Engineer: A phenylalanine on one of the target's helices sits beside a stretch of hydrophobic strand residues. The target is a dual specificity phosphatase catalytic domain-containing protein from Neopterygii, possibly just one domain of it.

Target sequence: MGNGVNKVLPGLYLGNFKDARDREQLARHNITHILSIHDSAAPLLQEMTYLCIPAADLPTQNLTQYFKESISFMHESRLKGEGCLVHCTGHG

The starting minibinder, of 90 residues: MEIEFPFDDEYVLILRREGGGRYRIYVYRKDGDKREEIDSVNVSKKLFMFVAAYYAAVSDNPENKKLFEKFLEEIEKEDEKEKKKKKKKQ

In silico complex, binder last:
């Protein structure tokens, strides 16, 4: 199991599916936005704002169509002084 | 293969393609004349690409967009070379 999220910028964190369910850790980092990148992505926690990108083993070309939307989403939380978690789960 | 993305006066990202479908992100914070590694993590190609795209789009360095596009092209070329080498060395 992972040891928590990895900070890549103030307000931008990387993690796994367990991190995305960990309310204490999310609150500790002031994470309000969750960007989920996997084929089963769906909103889970009521208090979070989600962007779900249904991308499993897609070619890189298909992923680029989501870049603008995801950039805006990740940036939105940082502009508020809050955090965004990005995760891409393979499986549990 | 790696590329350095200075984000601003405080943060630098290093993106590294390790081969064999593995990718690693390094995060450094500047402290005066020194750099301190804050963290590093292995990630999937998907997560790698989204983080790199974000950095390129929102960083203070206008050249990062060009650097990202070139780096993406080089990554795709190297990934394709690895696939072709595996098929031909059967």
């Amino acid at each position: 199991m992972g040891n928590g999220v990895n900070k890549v910028l103030p307000g931008l964190y990387l993690g796994n599916f367990k991190d995305a369910r960990d309310r204490e850790q999310l609150a500790r980092h002031n994470i309000t936005h969750i960007l989920s990148i996997h084929d089963s992505a769906a909103p889970l926690l009521q208090e979070m704002t989600y962007l779900c990108i249904p991308a499993a083993d897609l070619p890189t070309q298909n992923l680029t169509q989501y870049f603008k939307e995801s950039i805006s989403f990740m940036h939105e939380s940082r502009l508020k002084g809050e955090g965004c978690l990005v995760h891409c789960t393979g499986h549990g | 293969m790696e590329i350095e993305f200075p984000f601003d006066d405080e943060y630098v990202l290093i993106l590294r393609r390790e081969g064999g479908g593995r990718y690693r992100i390094y995060v450094y914070r500047k402290d005066g004349d020194k750099r301190e590694e804050i963290d590093s993590v292995n990630v999937s190609k998907k997560l790698f690409m989204f983080v790199a795209a974000y950095y390129a789009a929102v960083s203070d360095n206008p050249e990062n967009k060009k650097l990202f596009e070139k780096f993406l092209e080089e990554i795709e070329k190297e990934d394709e070379k690895e696939k072709k080498k595996k098929k031909k060395k059967q």

Analyst: All structures and outcomes here are computed rather than measured, so each verdict on binding is a prediction. Mutations are always in the binder, and each variant is compared with the reference, the best design so far.

Engineer: Take V27A+F50R+A57L. Binder Phe50 nestles among target Ile37, Ile53, Leu63, Tyr66, Phe67 and Ser70, while Val27 meets target Val8 and Ala57 meets target Ile71. What happens?

Analyst: The modelled interaction gets far weaker, with no reliable placement of the binder. Burying arginine's charge in a hydrophobic pocket is a likely cause, though the other mutations may contribute.

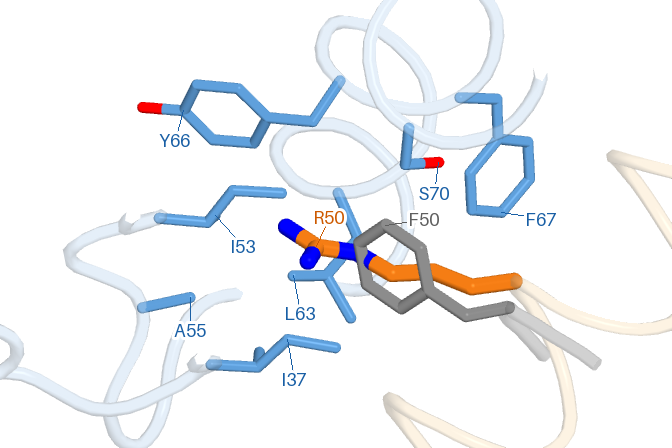
F50R, overlaid on the earlier design's pose near target Ile37, Ile53 and Phe67, with the old side chain gray, the new one orange and target residues blue. In every panel, a dashed line is a polar contact in that particular model; the text counts only contacts that most of the models share.

Engineer: What about I38E+D39N+K45Q? Asp39 hydrogen-bonds to target Asn6, Lys45 grazes target Thr60, and Ile38 has no lasting contact.

Analyst: This is predicted to improve binding and becomes the reference. Asn39 hydrogen-bonds to the backbone of target Lys7, Glu38 brushes that lysine, and Gln45 still grazes target Thr60. The backbone bond may help secure the binder's strand.

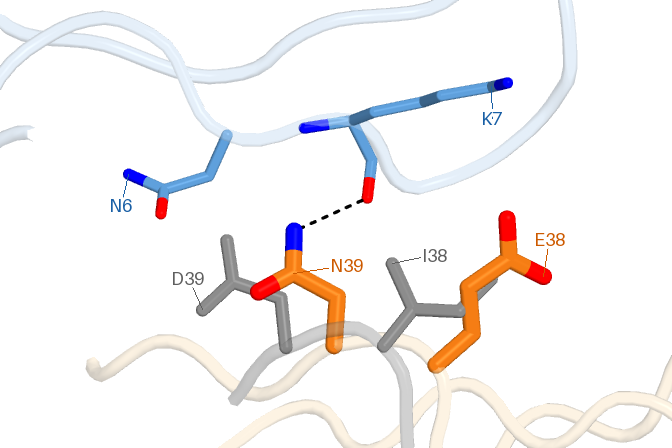
D39N and I38E beside target Asn6 and Lys7.

Engineer: Next is Q45M+F50D+F68L+E76D. Phe50 occupies the pocket, Phe68 leans on target Phe67, and Gln45 and Glu76 skim target Thr60 and Gln61, respectively.

Analyst: Predicted binding falls sharply, and no dependable complex emerges. As with arginine, a charge at binder position 50 probably costs too much to strip of water.

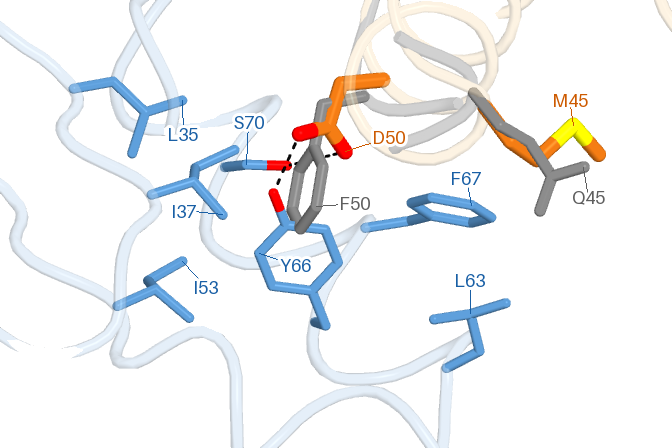
F50D and Q45M, with target Ile37, Leu63 and Phe67.

Engineer: And V41M+L47V+Y54S+L72I? Tyr54 lies against target Leu9, Leu12, Ile71 and Met74 and hydrogen-bonds to target His75 and Arg78. Leu47 contacts target Leu14, Val86, His87 and Cys88. Val41 meets target Asn6, and Leu72 target Phe67.

Analyst: The modelled interaction is much weaker, and the binder's position is uncertain. Serine has neither tyrosine's ring nor its reach, making it my main suspect among the four.

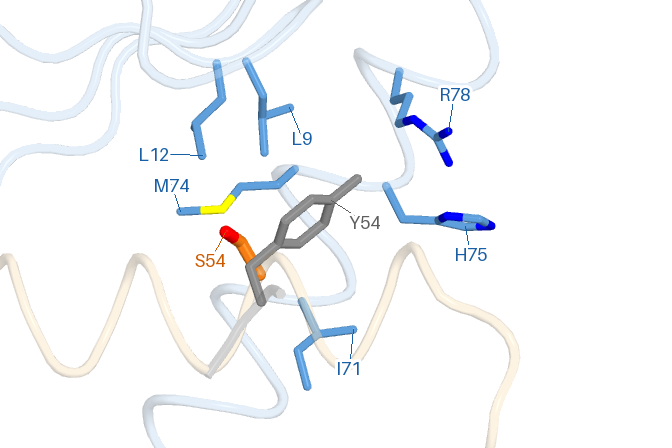
Y54S amid target Leu12, Met74, His75 and Arg78.

Engineer: How does N39D+Y54W+F68L fare? It changes that same tyrosine, the asparagine bonded to target Lys7 and the ring against target Phe67.

Analyst: It is predicted to impair binding severely, leaving no trustworthy pose. Tryptophan is bulkier and lacks the hydroxyl, so it may fit poorly, but the other mutations could also be responsible.

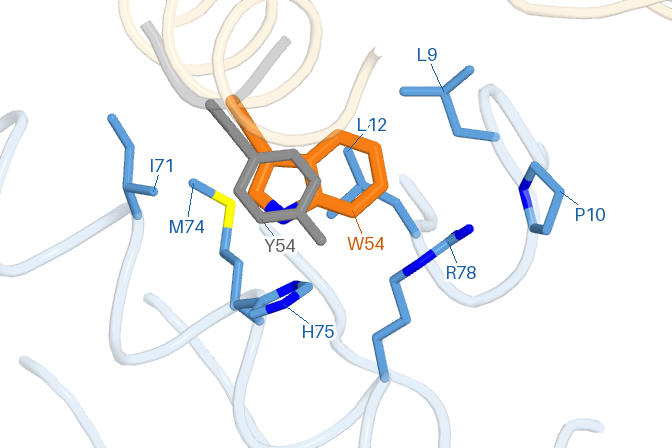
Y54W near target Leu9, Ile71, His75 and Arg78.

Engineer: Consider V41A+L47Y+V51I+V58F. Leu47 and Val51 share target Leu14, Val41 touches target Asn6, and Val58 rests on target His75.

Analyst: The computed interaction weakens greatly. Tyr47 hydrogen-bonds to the backbones of target Gly15 and Val86, Ile51 keeps target Leu14, and Phe58 adds target Ile71, while Ala41 loses contact. Three enlarged side chains may crowd the binder's helix despite the added contacts.

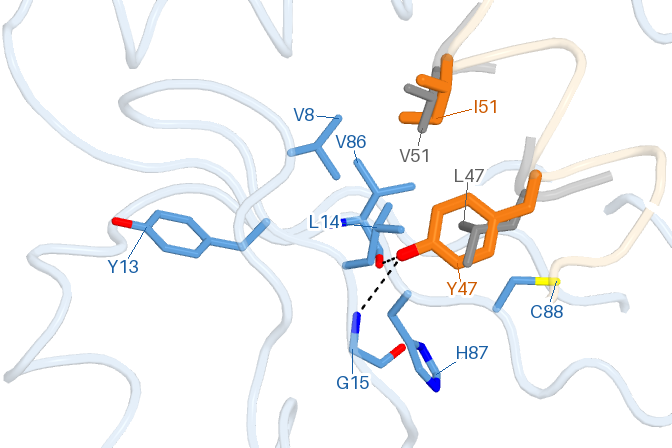
L47Y and V51I beside target Leu14, Gly15 and Val86.

Engineer: What of F7W+M49V+V58N+F68V? Met49 spans target Thr60, Leu63 and Phe67. Phe7, Val58 and Phe68 touch target Leu9, His75 and Phe67, respectively.

Analyst: Binding is predicted to suffer. Trp7 retains target Leu9, but Val49 loses target Leu63, Asn58 scarcely reaches target His75, and Val68 has no steady partner. Thinner hydrophobic cover around target Phe67 is a plausible reason.

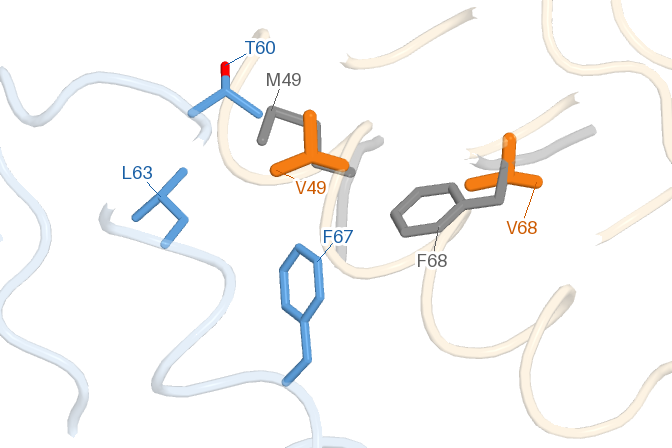
M49V and F68V with target Thr60, Leu63 and Phe67.

Engineer: Then F7I+V41I+F50M+E76L? Phe50 sits in its pocket, Phe7 on target Leu9 and Val41 on target Asn6, while Glu76 brushes target Gln61.

Analyst: The modelled interaction gets weaker. Met50 stays in the pocket without reaching target Ile53 or Tyr66, and Ile7 makes only glancing contact. Binder Tyr11 and Met49 lose contacts too. Together these losses seem to outweigh gains such as Ile41 reaching target Leu14 and Leu76 reaching target Thr60.

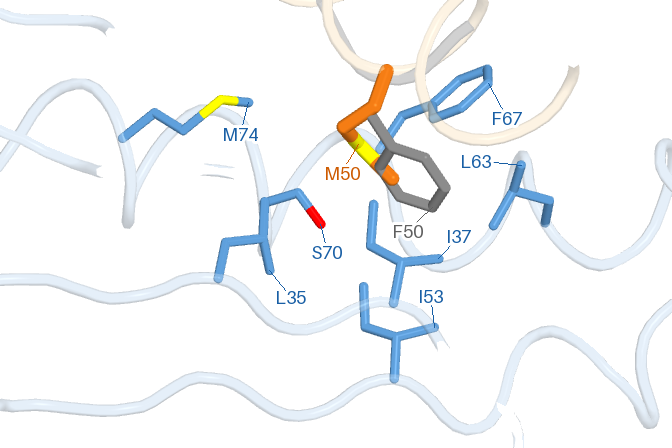
F50M among target Ile37, Leu63, Phe67 and Ser70.

Engineer: How about L47A+M49Q+Y55L+I75V? Leu47 covers the patch around target Leu14, and Met49 spans target Thr60, Leu63 and Phe67. Tyr55 meets target Leu9, and Ile75 grazes target Thr60.

Analyst: Predicted binding is about the same, so the reference stays. Ala47 only skims its patch, Gln49 keeps just target Phe67, Leu55 holds target Leu9, and Val75 loses touch. Binder Val41 and Val43 now reach target Leu14, perhaps compensating.

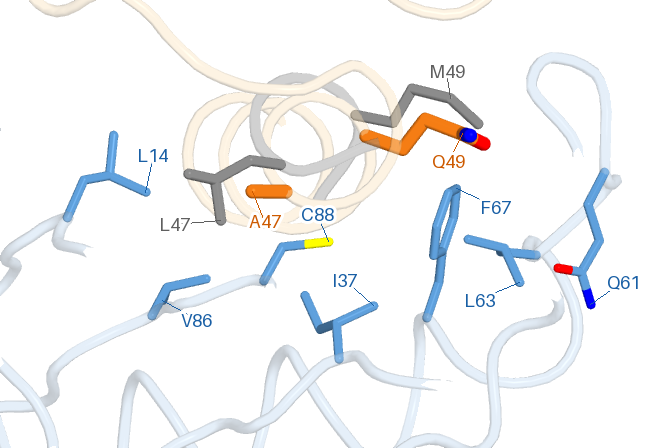
L47A and M49Q with target Leu14, Phe67 and Val86.

Engineer: And F5L+L13F+Q45R? Neither Phe5 nor Leu13 has a steady target contact, and Gln45 just reaches target Thr60.

Analyst: The modelled interaction gets stronger, and all three mutations carry forward. Phe13 settles against target Leu9 and Arg45 brushes target Leu63, while binder Lys46 gains a hydrogen bond to target Ala55's backbone. The larger ring plausibly extends the hydrophobic contact, though its effect isn't isolated.

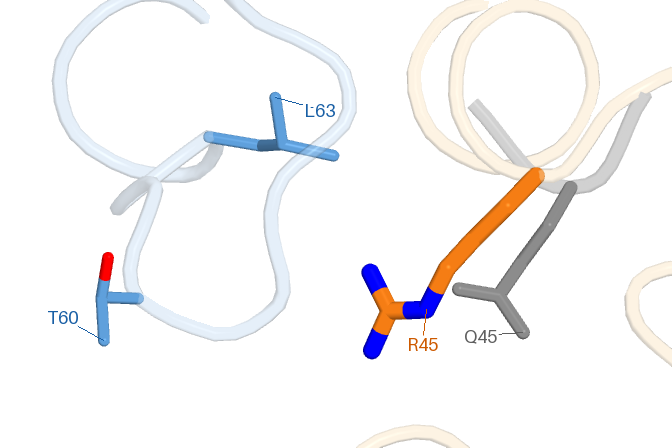
Q45R near target Thr60 and Leu63.

Engineer: Now Y11R+M49Q+A53G+F68A. Tyr11 lies on target Leu9 and Pro10, and the other three all touch target Phe67.

Analyst: A large loss of binding is predicted, with no credible docked arrangement. M49Q was tolerated earlier, so suspicion falls on the rest. They remove two contacting rings, and glycine may loosen the binder's helix.

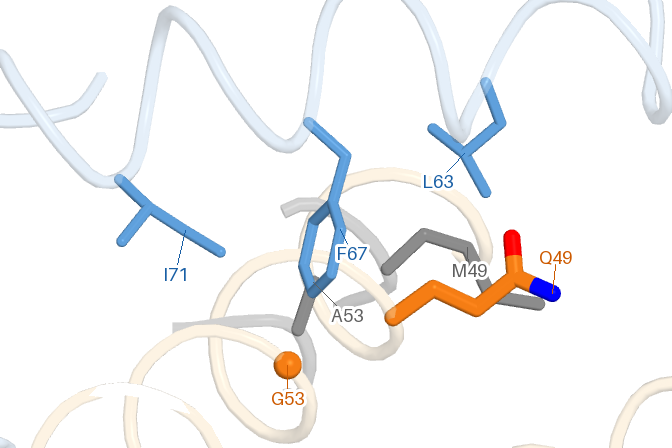
M49Q and A53G beside target Leu63, Phe67 and Ile71.

Engineer: What does Y11E+V41I+L47K+A53V do? Tyr11 covers target Leu9 and Pro10, Val41 target Asn6, Leu47 target Leu14 and Val86, and Ala53 target Phe67.

Analyst: It greatly weakens the modelled interaction. Lys47 bonds to target Gly15's backbone, and Ile41 and Val53 add contacts, but Glu11 hardly reaches target Leu9. Binder Tyr55 loses its hydrogen bond to target Val8, and Phe68 leaves target Phe67. Placing charges against hydrophobic surfaces probably contributes.

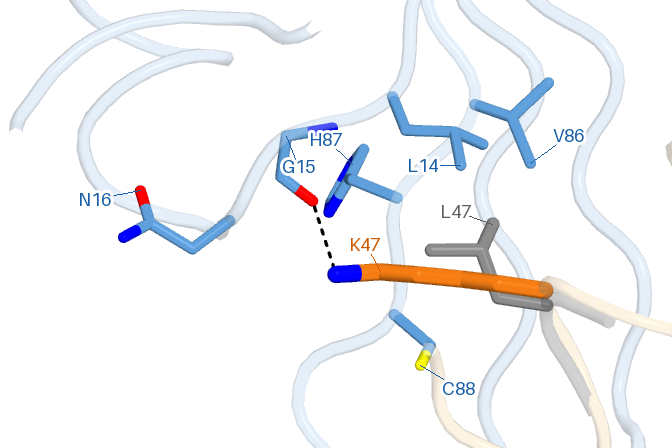
L47K near target Leu14, Gly15 and Cys88.

Engineer: And K46N+L47A+K83A? Lys46 bonds to the backbones of target Ile37 and Ala55, Leu47 touches target Leu14 and Val86, and Lys83 has no steady partner.

Analyst: There is no clear change in predicted binding, and the reference holds. Asn46 bonds to target Ala56's backbone instead, and Ala47 makes only light contact. Binder Val43 and Val51 pick up target Leu14 and Val86, again suggesting that neighbours can cover for alanine.

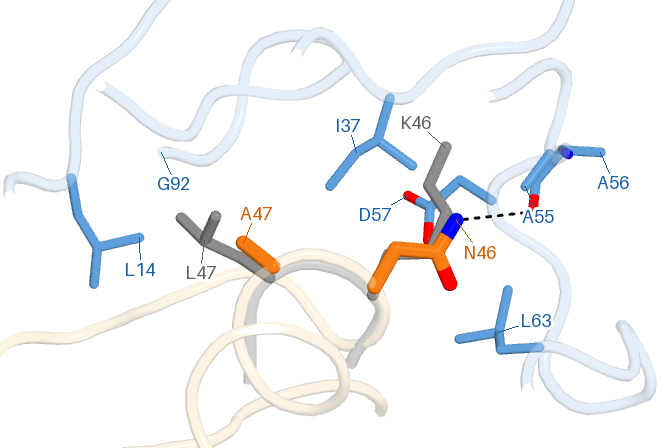
K46N and L47A with target Leu14, Ile37 and Ala56.

Engineer: Next comes F50I+Y55L+D79E+K83A. Phe50 fills the pocket, and Tyr55 touches target Leu9 and bonds to target Val8's backbone. Asp79 and Lys83 lack steady contacts.

Analyst: This variant is predicted to improve binding and takes over as the reference. Ile50 contacts target Ile37, Phe67 and Ser70, Leu55 lies against target Val8 and Leu9, and Glu79 reaches target Thr60. Binder Arg45 also bonds to target Gln61's backbone. The pocket apparently accepts a branched hydrophobic side chain, and the binder may seat better overall, but no single mutation can take the credit.

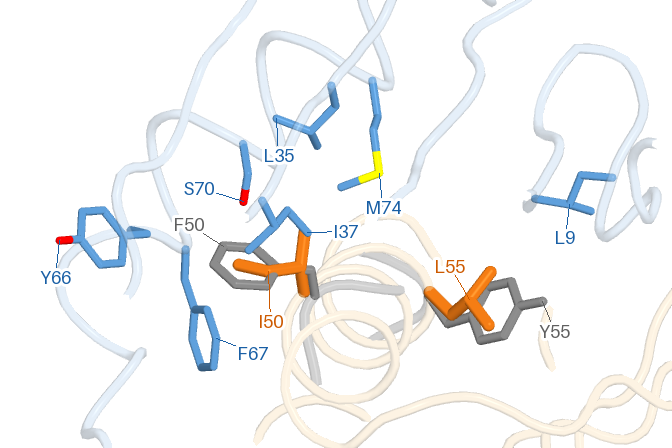
F50I and Y55L with target Leu9, Ile37, Phe67 and Ser70.

Engineer: What about F13W+R45D+V51I+Y54I? Phe13 covers target Val8 and Leu9, and Val51 target Leu14 and Val86. Arg45 bonds to target Gln61, and Tyr54 to target His75 and Arg78.

Analyst: The computed interaction becomes far weaker. Ile54 touches target Ser70, Ile71 and Met74 but cannot make tyrosine's hydrogen bonds, and Asp45 loses contact. Those losses may outweigh the contacts Trp13 and Ile51 gain at target Val8, or the added bulk may itself hurt.

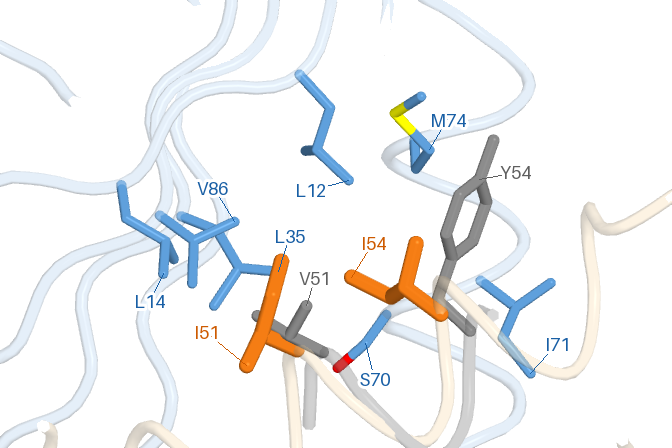
Y54I and V51I among target Leu12, Leu14, Ile71 and Met74.

Engineer: How does V41I+L72A+E79K compare? Val41 meets target Asn6 and Leu14, Leu72 target Phe67, and Glu79 target Thr60.

Analyst: Modelled binding is essentially level, so the reference is kept. Ile41 retains both partners, while Ala72 and Lys79 lose theirs, which suggests those two contacts are peripheral.

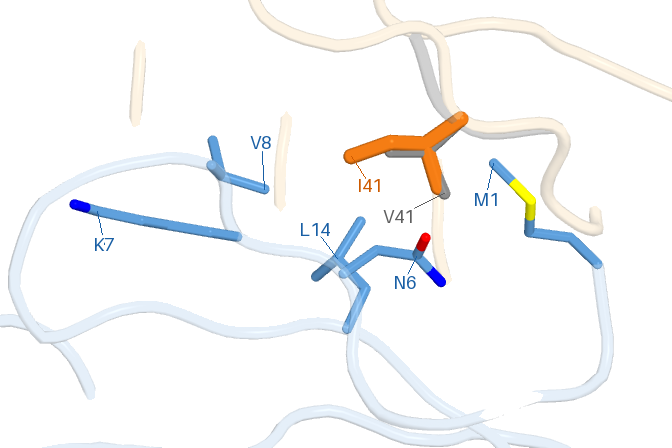
V41I beside target Asn6 and Leu14.

Engineer: And F13L+Y26E+L55F? Phe13 and Leu55 both rest on target Val8 and Leu9, while Tyr26 has no lasting contact.

Analyst: It is predicted to impair binding. Leu13 only grazes target Val8, whereas Phe55 keeps both partners. Losing the ring at binder position 13 is a reasonable explanation, although Glu26, still out of contact, could unsettle the binder's sheet.

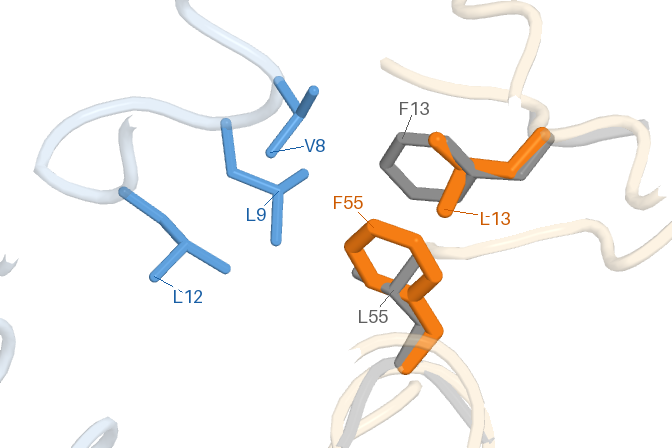
L55F and F13L near target Val8, Leu9 and Leu12.

Engineer: Take V41L+L47M+Y54D. Val41 and Leu47 flank target Leu14, and Tyr54 lies against target Leu12, Ile71 and Met74 while bonding to target His75 and Arg78.

Analyst: The modelled interaction weakens. Leu41 and Met47 preserve their contacts. Asp54 touches target Met74 and forms a salt bridge with target Arg78, but loses the ring's other partners. The charge pair may partly compensate, since the drop is smaller than in the other variants replacing Tyr54.

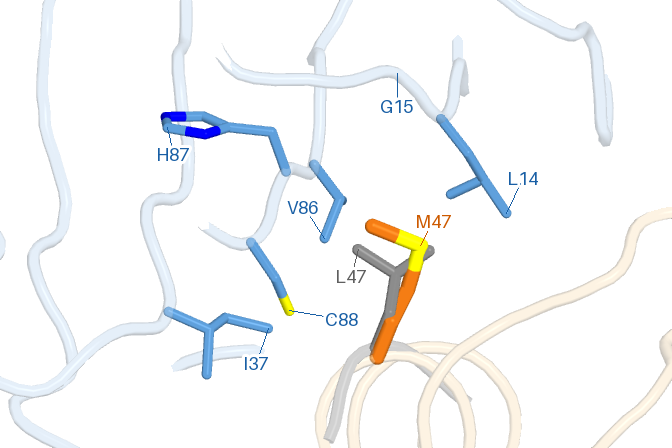
L47M with target Leu14, Val86, His87 and Cys88.

Engineer: Which design comes out best overall?

Analyst: The one combining I38E+D39N+K45Q, then F5L+L13F+Q45R, then F50I+Y55L+D79E+K83A. Its predicted binding is far stronger than the starting design's, and its interface is confidently modelled.

Its sequence: MEIELPFDDEYVFILRREGGGRYRIYVYRKDGDKREEENSVNVSRKLFMIVAAYLAAVSDNPENKKLFEKFLEEIEKEEEKEAKKKKKKQ

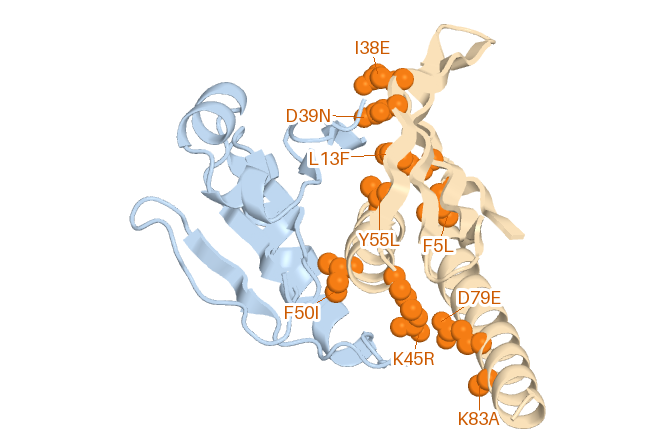
The final complex, with the target pale blue, the binder pale orange and side chains that differ from the start as orange spheres.

Engineer: So what does this target want from a binder?

Analyst: The predictions favor a largely hydrophobic helix with hydrogen bonds at its edges, though grouped mutations make each position's role an inference. At binder position 54 they favor tyrosine, which combines ring packing with bonds to target His75 and Arg78. Position 50 suits isoleucine or phenylalanine, and binder Ala53 and Phe68 help enclose target Phe67.

Along target Val8 and Leu9, the favored cover includes binder Phe7, Tyr11, Phe13 and Leu55. At the rim, binder Asn39 and Arg45 offer hydrogen bonds to the target's backbone. Position 47 takes leucine or alanine, and positions 72 and 79 appear forgiving.

The predictions argue against a charge at binder position 50, lysine or tyrosine at 47, extra bulk at 51, a smaller side chain at 68, and giving up Tyr54.